Nanobody edits against a Parcubacteria antitoxin domain

An arginine just beyond a run of glycines and prolines is the most distinctive residue of this site, where an N-terminal loop meets a largely hydrophobic helical surface. The target was an antitoxin Xre/MbcA/ParS-like toxin-binding domain-containing protein from the unclassified Parcubacteria group, possibly just one domain of it, and the binder was a 126-residue nanobody. All structures and outcomes here were computed, not measured.

Target sequence: MCEIEGGPPRSPEQVEFLTRITNCLSGTYNSKGILEWFFRAREELKGKSPADILFANSDWKPENPEPQLILQLAQSLCGPGDST

Starting nanobody: EVQLLESGGGLVQAGDSLRLSCAASGRVVILFPMGWFRQAPGKEREFVAAINPAGDSTYYADSVKGRFTISRDNAKNTVYLQMNSLKPEDTAIYYCAANTRPYSGLSARPEQYDYWGQGTQVTVSS

A model of the two together, with the target as the first chain:
Amino acid sequence: MCEIEGGPPRSPEQVEFLTRITNCLSGTYNSKGILEWFFRAREELKGKSPADILFANSDWKPENPEPQLILQLAQSLCGPGDST
Amino acid sequence: EVQLLESGGGLVQAGDSLRLSCAASGRVVILFPMGWFRQAPGKEREFVAAINPAGDSTYYADSVKGRFTISRDNAKNTVYLQMNSLKPEDTAIYYCAANTRPYSGLSARPEQYDYWGQGTQVTVSS
């Protein structure tokens, strides 16, 4: 049975990358806020949202420029006590 | 690392209720659709229910519709399955699963889910 709903399953590296972003956001946002953060259009991403890059498919790598920029945006919002 | 751990299973009588919980490790899980599946001995894994990340859209197998309710509490990083009016044919190991593929809707297909718990046994005696 084909399982290509939006592409192959995410790699463990991709899931770990999403984990880093989500952990950082958890210091600032509740669950609803974290979900909304991913869908907010960003000028830094030329009008795309983090979801457009990270959720729309699974062909990105953490080290690519856009995922790295998304991580940097999340890291600017880490609250007190979050790991750096 | 995403890890899922089911609890709440046990031995009950027909007509009883049980509530299963699926505790997830890591807040990342709130981004994913979640599902419950079950497997009786000698049978293939069967879809039970699925829920979207926000918790406001659900999908059920016909065999449990009206009796089971899937829900999630993203603040507690937990997914629930409320099982009412249990029948002997509900006897199975129940598994929680996460679908990390790009979101395209709720899926009843187990091959769409890439993280699975260890399972919790539910036994319903007649």

Numbering runs sequentially along each chain, not by an antibody scheme. Every edit was made in the nanobody, on the best design so far, called the reference. Edits were carried forward only when they produced a new reference.

Round 1. In p.Val28Ile + p.Leu31Phe + p.Arg109Thr, two CDR1 residues grew: Val28, which lay against target Leu18 and Thr19, and Leu31, which met target Phe38 and Phe55. Arg109 in CDR3 had only grazed target Glu3. The variant's predicted binding fell far below the reference's, and no reliable pose emerged. Crowding in CDR1 was plausible, but no single edit could be blamed.

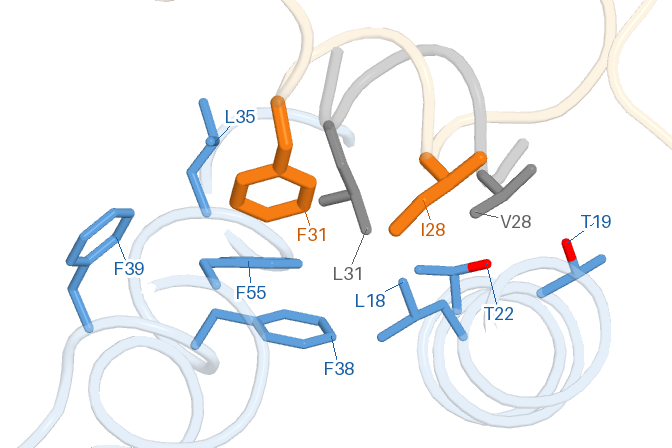
The p.Leu31Phe and p.Val28Ile edits near target Leu18, Thr19, Phe38 and Phe55, with old side chains gray, new ones orange and target residues blue. In every panel, a dashed line is a polar contact in that particular model; the text goes by what most predictions agree on, which may be fewer bonds.

Round 2. The edit p.Tyr115Gly removed a CDR3 ring that rested on target Val15. It likely disfavored complex formation severely. The complex could not be modelled with confidence, suggesting that the ring covered a useful hydrophobic spot, steadied the base of CDR3, or both.

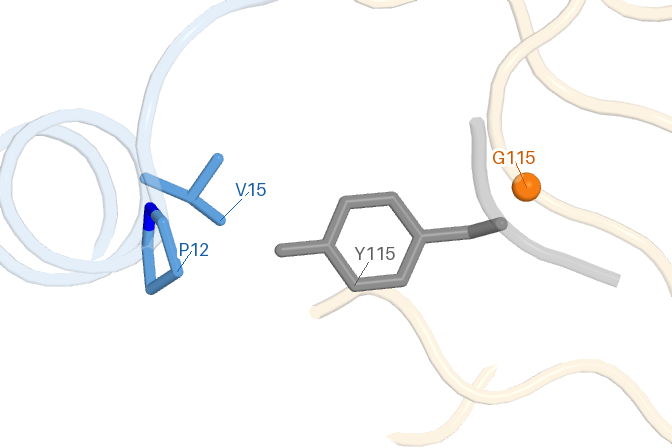
The p.Tyr115Gly edit beside target Pro12 and Val15.

Round 3. With p.Arg27Tyr + p.Ile30Tyr, CDR1 received two rings. Arg27 had brushed the target from Thr22 to Ile34, while Ile30 sat on target Ser31 and Ile34. Predicted affinity held steady. Tyr27 lay along target Thr22, Asn23 and Ser26, and Tyr30 kept the isoleucine's partners. This edge apparently had room for rings without rewarding them.

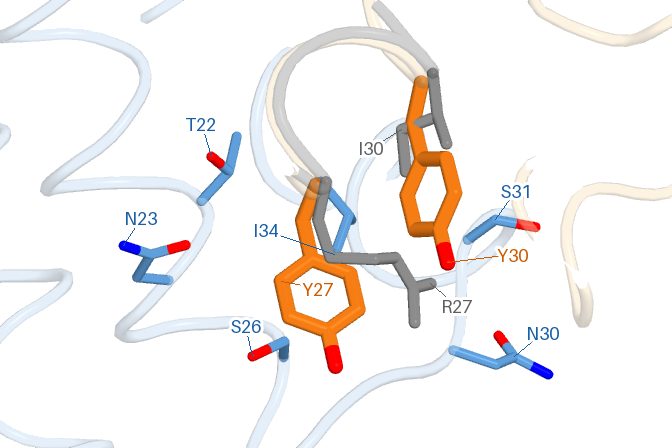
The p.Arg27Tyr and p.Ile30Tyr edits near target Thr22, Asn23, Ser26, Ser31 and Ile34.

Round 4. The edit p.Leu31His replaced the leucine lying against target Phe38 and Phe55. The variant was expected to bind far worse, and it had no dependable pose. A polar imidazole would probably be costly to bury between phenylalanines, and its flat shape might not fill the leucine's space.

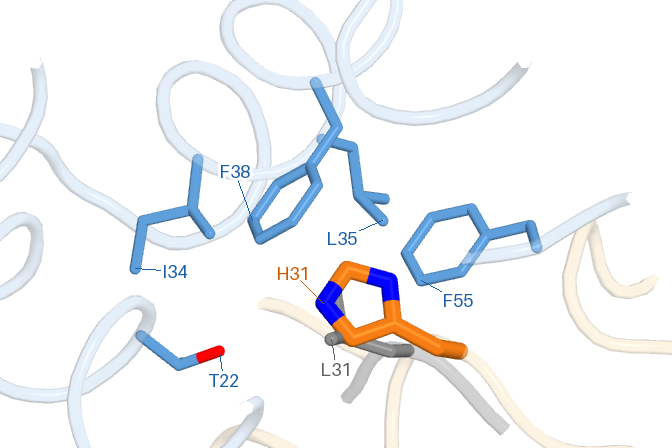
The p.Leu31His edit near target Ile34, Leu35, Phe38 and Phe55.

Round 5. The set p.Val28Asp + p.Ile30Met + p.Ser104Asn altered the binder's contacts with target Leu18 and Thr19 (Val28) and Ser31 and Ile34 (Ile30). Ser104 in CDR3 had no lasting partner. Modelled binding badly underperformed the reference, with no trustworthy placement. A carboxylate against Leu18 was the obvious suspect, though it was not tested alone.

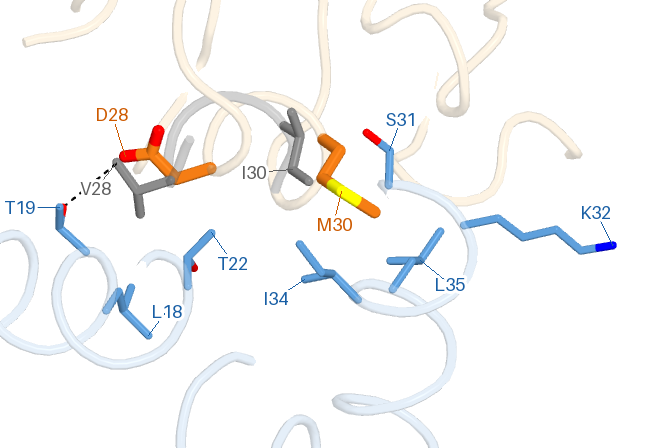
The p.Val28Asp and p.Ile30Met edits near target Leu18, Thr19, Ser31 and Ile34.

Round 6. In p.Phe32Glu, an acid replaced the CDR1 ring touching target Leu18. This likely worked strongly against complex formation, and the pose became uncertain. The charge may have been unwelcome beside a hydrophobic surface, or CDR1 may have needed the ring to hold its shape.

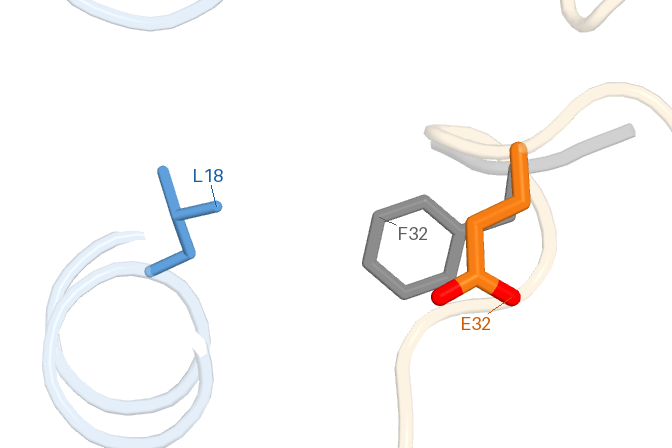
The p.Phe32Glu edit beside target Leu18.

Round 7. The pair p.Arg101Lys + p.Tyr115Leu changed two CDR3 residues. Arg101 had hydrogen-bonded to the backbone of target Gly7 and leaned on Pro9, while Tyr115 covered target Val15. Computed affinity went down. Lys101 lay against target Arg10 instead, and Leu115 made no persistent contact. Either the lost contacts or the neighbouring positive charges could have been responsible.

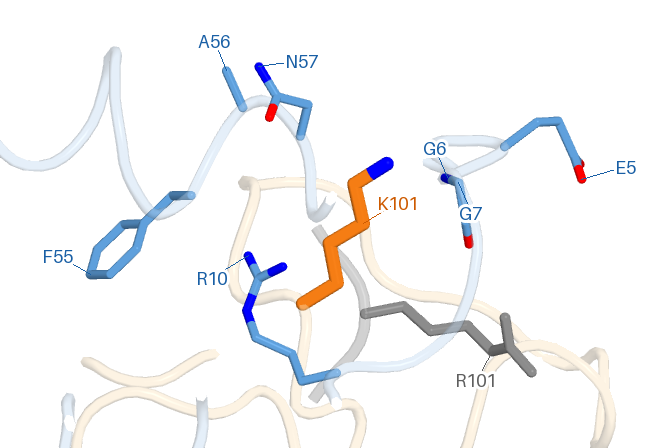
The p.Arg101Lys edit near target Gly6, Gly7 and Arg10.

Round 8. The edit p.Thr100Asp changed a CDR3 residue whose backbone hydrogen-bonded to target Arg10 and which also touched target Val15. The variant was predicted to bind worse. Asp100 kept the backbone bond and added a salt bridge with Arg10, but left Val15. The ion pair probably did not repay the lost nonpolar contact and the cost of stripping water from a carboxylate.

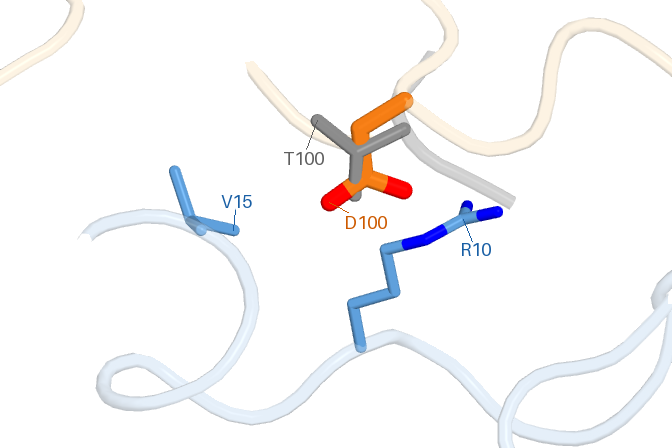
The p.Thr100Asp edit with target Arg10 and Val15.

Round 9. With p.Pro102Asp, CDR3 gave up a proline that rested on target Ala56 and Asn57. Predicted binding paralleled the reference. Asp102 found no stable partner, but binder Thr100 now leaned on target Arg10 and binder Tyr103 on target Phe55. The proline's contacts seemed dispensable, or were offset by its neighbours' gains.

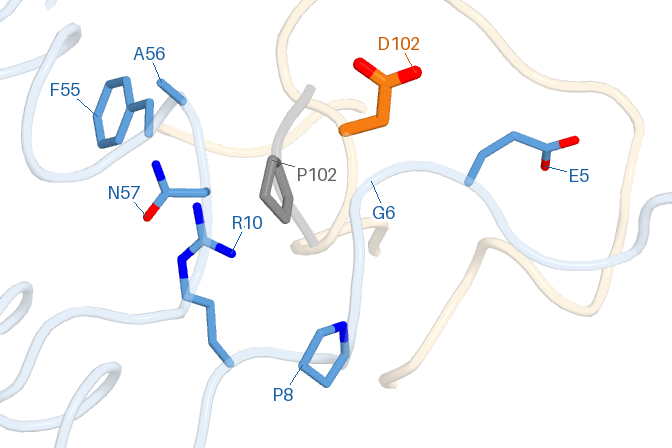
The p.Pro102Asp edit near target Arg10, Phe55, Ala56 and Asn57.

Round 10. The edit p.Tyr115Lys exchanged the ring on target Val15 for a flexible, charged chain. It likely disfavored complex formation. Lys115 did not stay on the target, and new hydrogen bonds from binder Tyr103 and Gln112 to the target backbone did not compensate. As with glycine, losing the broad aromatic face was the simplest explanation.

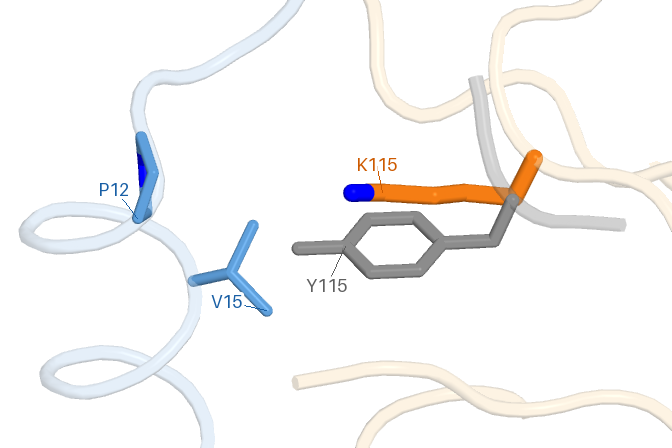
The p.Tyr115Lys edit beside target Pro12 and Val15.

Round 11. The set p.Leu31Met + p.Asp114Glu + p.Tyr115Arg replaced residues touching target Phe38 and Phe55 (Leu31), Pro9 (Asp114) and Val15 (Tyr115). Predicted affinity dropped steeply, and no credible pose remained. Positions 31 and 115 had each proved sensitive alone, so the loss could not be pinned on either.

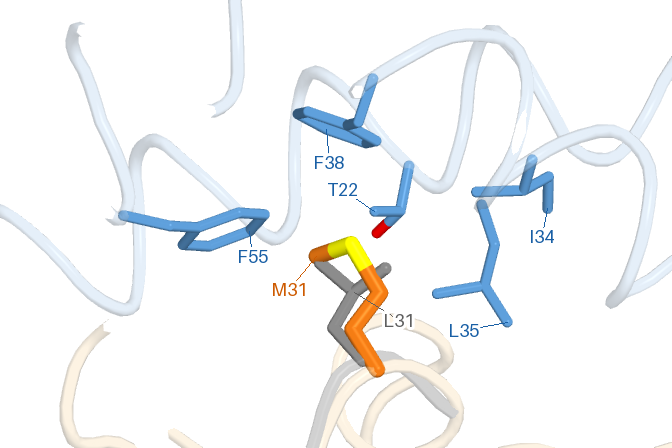
The p.Leu31Met edit near target Ile34, Leu35, Phe38 and Phe55.

Round 12. The edit p.Arg109Lys kept the positive charge of a CDR3 residue that had only skimmed target Glu3. The variant was expected to bind better and became the reference. Lys109 lay against target Glu5 and formed a salt bridge with it. The shorter side chain probably placed its charge more suitably for this acidic stretch.

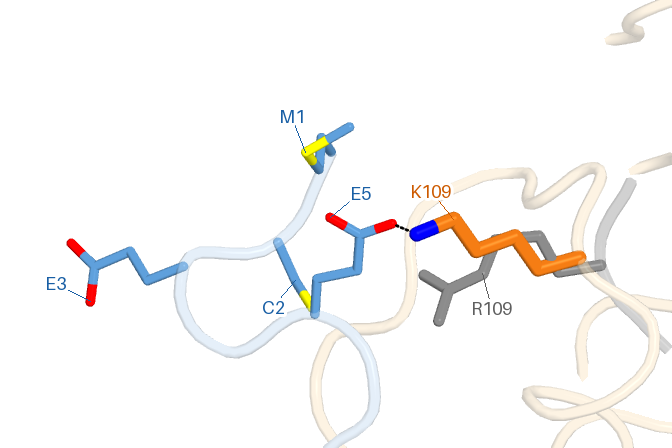
The p.Arg109Lys edit near target Glu3 and Glu5.

Round 13. In p.Val28Tyr + p.Pro102Thr, the binder lost its valine on target Leu18 and Thr19 and its proline, by then on target Asn57 and Ser58. Computed binding fell far short of the reference, without a convincing pose. Since position 102 had tolerated aspartate, the bulky ring at 28 was the likelier cause.

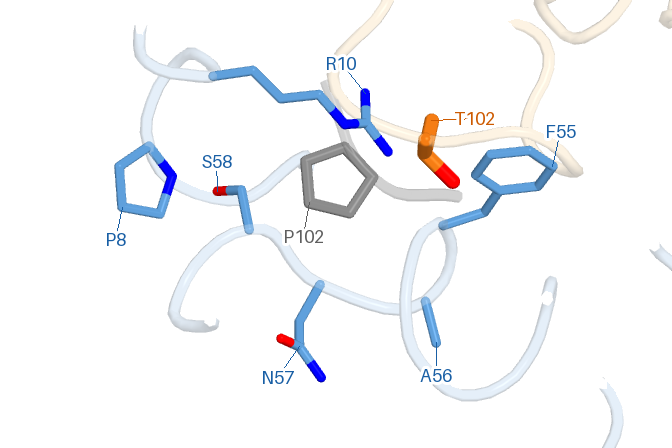
The p.Pro102Thr edit near target Phe55, Asn57 and Ser58.

Round 14. The set p.Arg101Ala + p.Pro102Phe + p.Asp114Gly reworked CDR3. Arg101 had engaged target Gly7 and Pro9, Pro102 target Asn57 and Ser58, and Asp114 target Pro9. Together the edits likely favored complex formation, giving a new reference. Ala101 and Phe102 made only glancing contacts, and Gly114 none that lasted. However, binder Thr100 paired backbone to backbone with target Arg10, and Tyr115 regained target Val15. Trimming side chains may have let CDR3 settle against the target loop, although the Lys109 salt bridge and Phe32's contact with target Leu18 were lost.

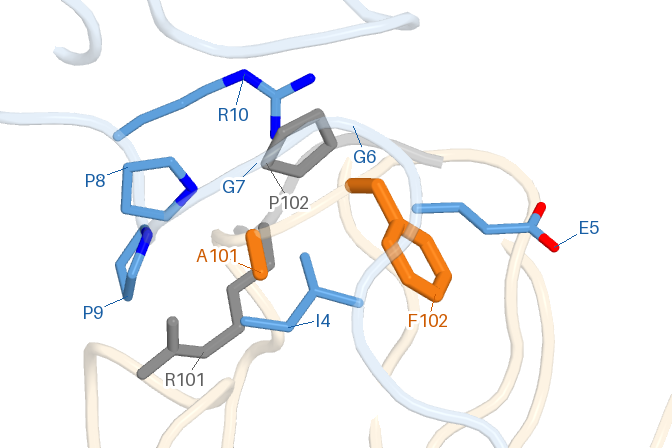
The p.Pro102Phe and p.Arg101Ala edits along the target loop from Ile4 to Arg10.

Round 15. The edit p.Val28Ser put a small polar residue in place of the valine on target Leu18 and Thr19. Modelled affinity went down sharply, and the binder could not be placed reliably. With this edit isolated, valine's branched, nonpolar surface looked important to anchoring CDR1.

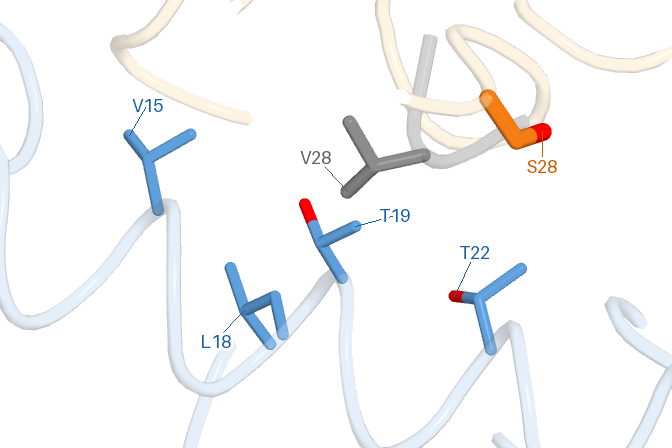
The p.Val28Ser edit near target Val15, Leu18, Thr19 and Thr22.

Round 16. The set p.Thr100Gln + p.Phe102Met + p.Tyr115Leu changed Thr100, which met target Pro9 and Arg10, Phe102, which brushed the target loop and Phe55, and Tyr115, which covered target Val15. The variant was predicted to bind worse. Gln100 kept a backbone bond to Arg10 but left Pro9, Met102 made only faint contact, and Leu115 again missed Val15. The lost packing probably mattered, though each edit's share was unclear.

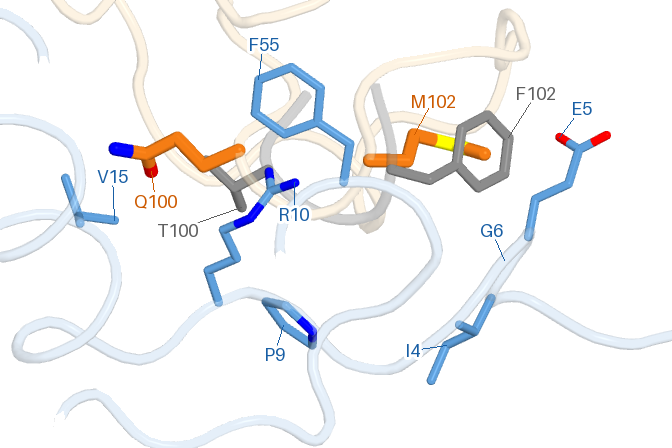
The p.Phe102Met and p.Thr100Gln edits near target Gly6, Pro9, Arg10 and Val15.

Round 17. The pair p.Phe102Pro + p.Gly105Arg restored proline in place of the loosely engaged phenylalanine and added a side chain at a CDR3 position with no regular target contact. Predicted binding outperformed the reference, and both edits were carried forward. Pro102 settled on target Arg10 and Phe55, while Arg105 formed a backbone hydrogen bond with target Ile4 and a salt bridge with Glu5. Binder Thr100 also reached target Val15, and Leu31 target Thr22. A stiffer loop and the renewed charge pairing may both have helped.

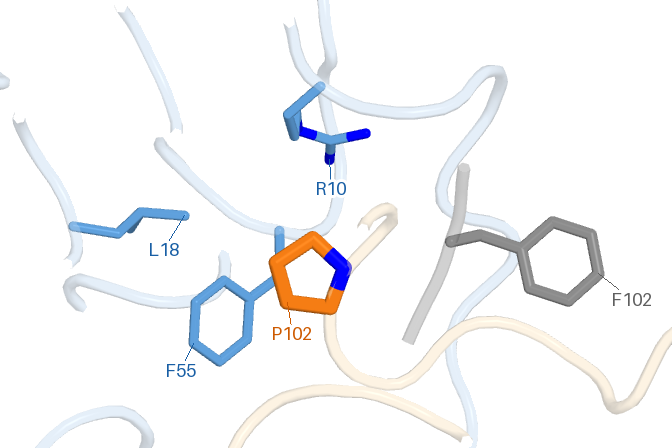
The p.Phe102Pro edit near target Arg10, Leu18 and Phe55, with the old binder laid onto the new pose.

Round 18. The edit p.Val28Leu added one carbon to the residue on target Leu18 and Thr19. It likely disfavored complex formation heavily. Leu28 kept both partners and also reached target Val15, so the contacts did not explain the loss. Valine's compact, beta-branched shape may have mattered as much as its hydrophobicity.

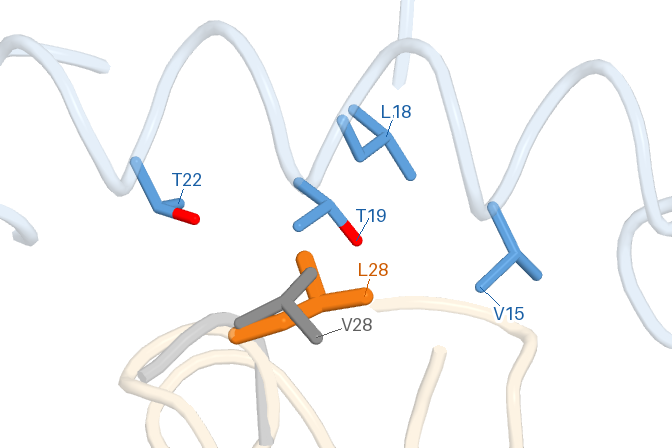
The p.Val28Leu edit near target Val15, Leu18 and Thr19.

Round 19. The set p.Ala101Leu + p.Tyr103Asn + p.Leu106Lys fell within CDR3. Ala101 had skimmed the target loop and Leu106 target Glu3, whereas Tyr103 lay among target Met1, Ile4, Leu35, Phe39 and Phe55 and shared a backbone bond with Ile4. Predicted affinity fell a long way. The binder shifted: Leu101 touched target Pro9, Asn103 made just a backbone bond with target Phe55, and Lys106 had no steady partner. Removing the ring from its hydrophobic cluster was the likeliest cause, though it was not isolated.

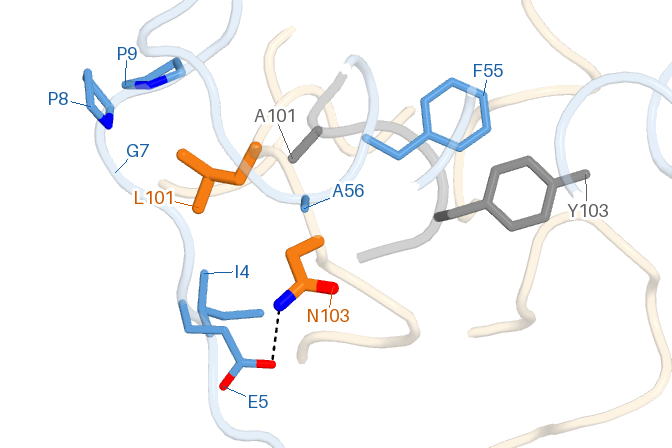
The p.Tyr103Asn and p.Ala101Leu edits near target Ile4, Pro9 and Phe55, with the old binder laid onto the new pose.

The best design was that of round 17, carrying p.Arg101Ala + p.Gly105Arg + p.Arg109Lys + p.Asp114Gly. It was predicted to bind far better than the starting nanobody, with a confidently modelled interface.

Final nanobody: EVQLLESGGGLVQAGDSLRLSCAASGRVVILFPMGWFRQAPGKEREFVAAINPAGDSTYYADSVKGRFTISRDNAKNTVYLQMNSLKPEDTAIYYCAANTAPYSRLSAKPEQYGYWGQGTQVTVSS

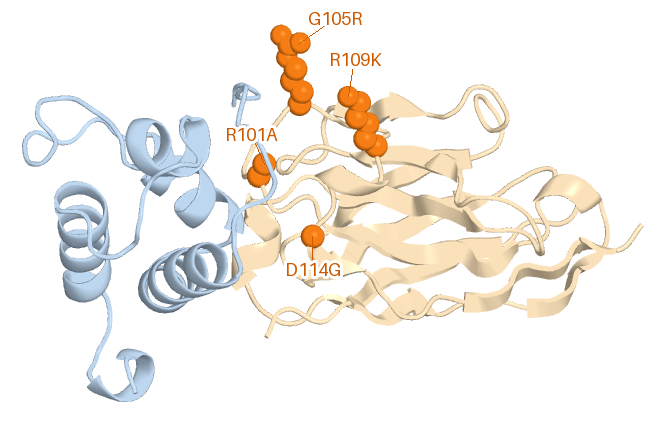
The whole final complex, with the target pale blue, the binder pale orange and the side chains that differ from the start as orange spheres.

Against this target, the predictions favored a closely fitted, nonpolar CDR1: Val28 on target Leu18 and Thr19, Leu31 against target Phe38 and Phe55, and Phe32 retained. Positions 27 and 30 were more forgiving. In CDR3 they favored Tyr103 in the hydrophobic cluster, Tyr115 over target Val15, and Thr100 touching Val15 while bonding to the backbone of target Arg10. The target's N-terminal loop was best met by backbone hydrogen bonds, small residues at 101 and 114, Pro102 and a positive charge near target Glu5, supplied in the end by Arg105, although those choices were mostly tested in combination. The changes to avoid were polar residues at 28, 31 or 32, even a slightly larger side chain at 28, loss of either CDR3 tyrosine at the interface, and an acid at 100, whose salt bridge came with weaker predicted binding.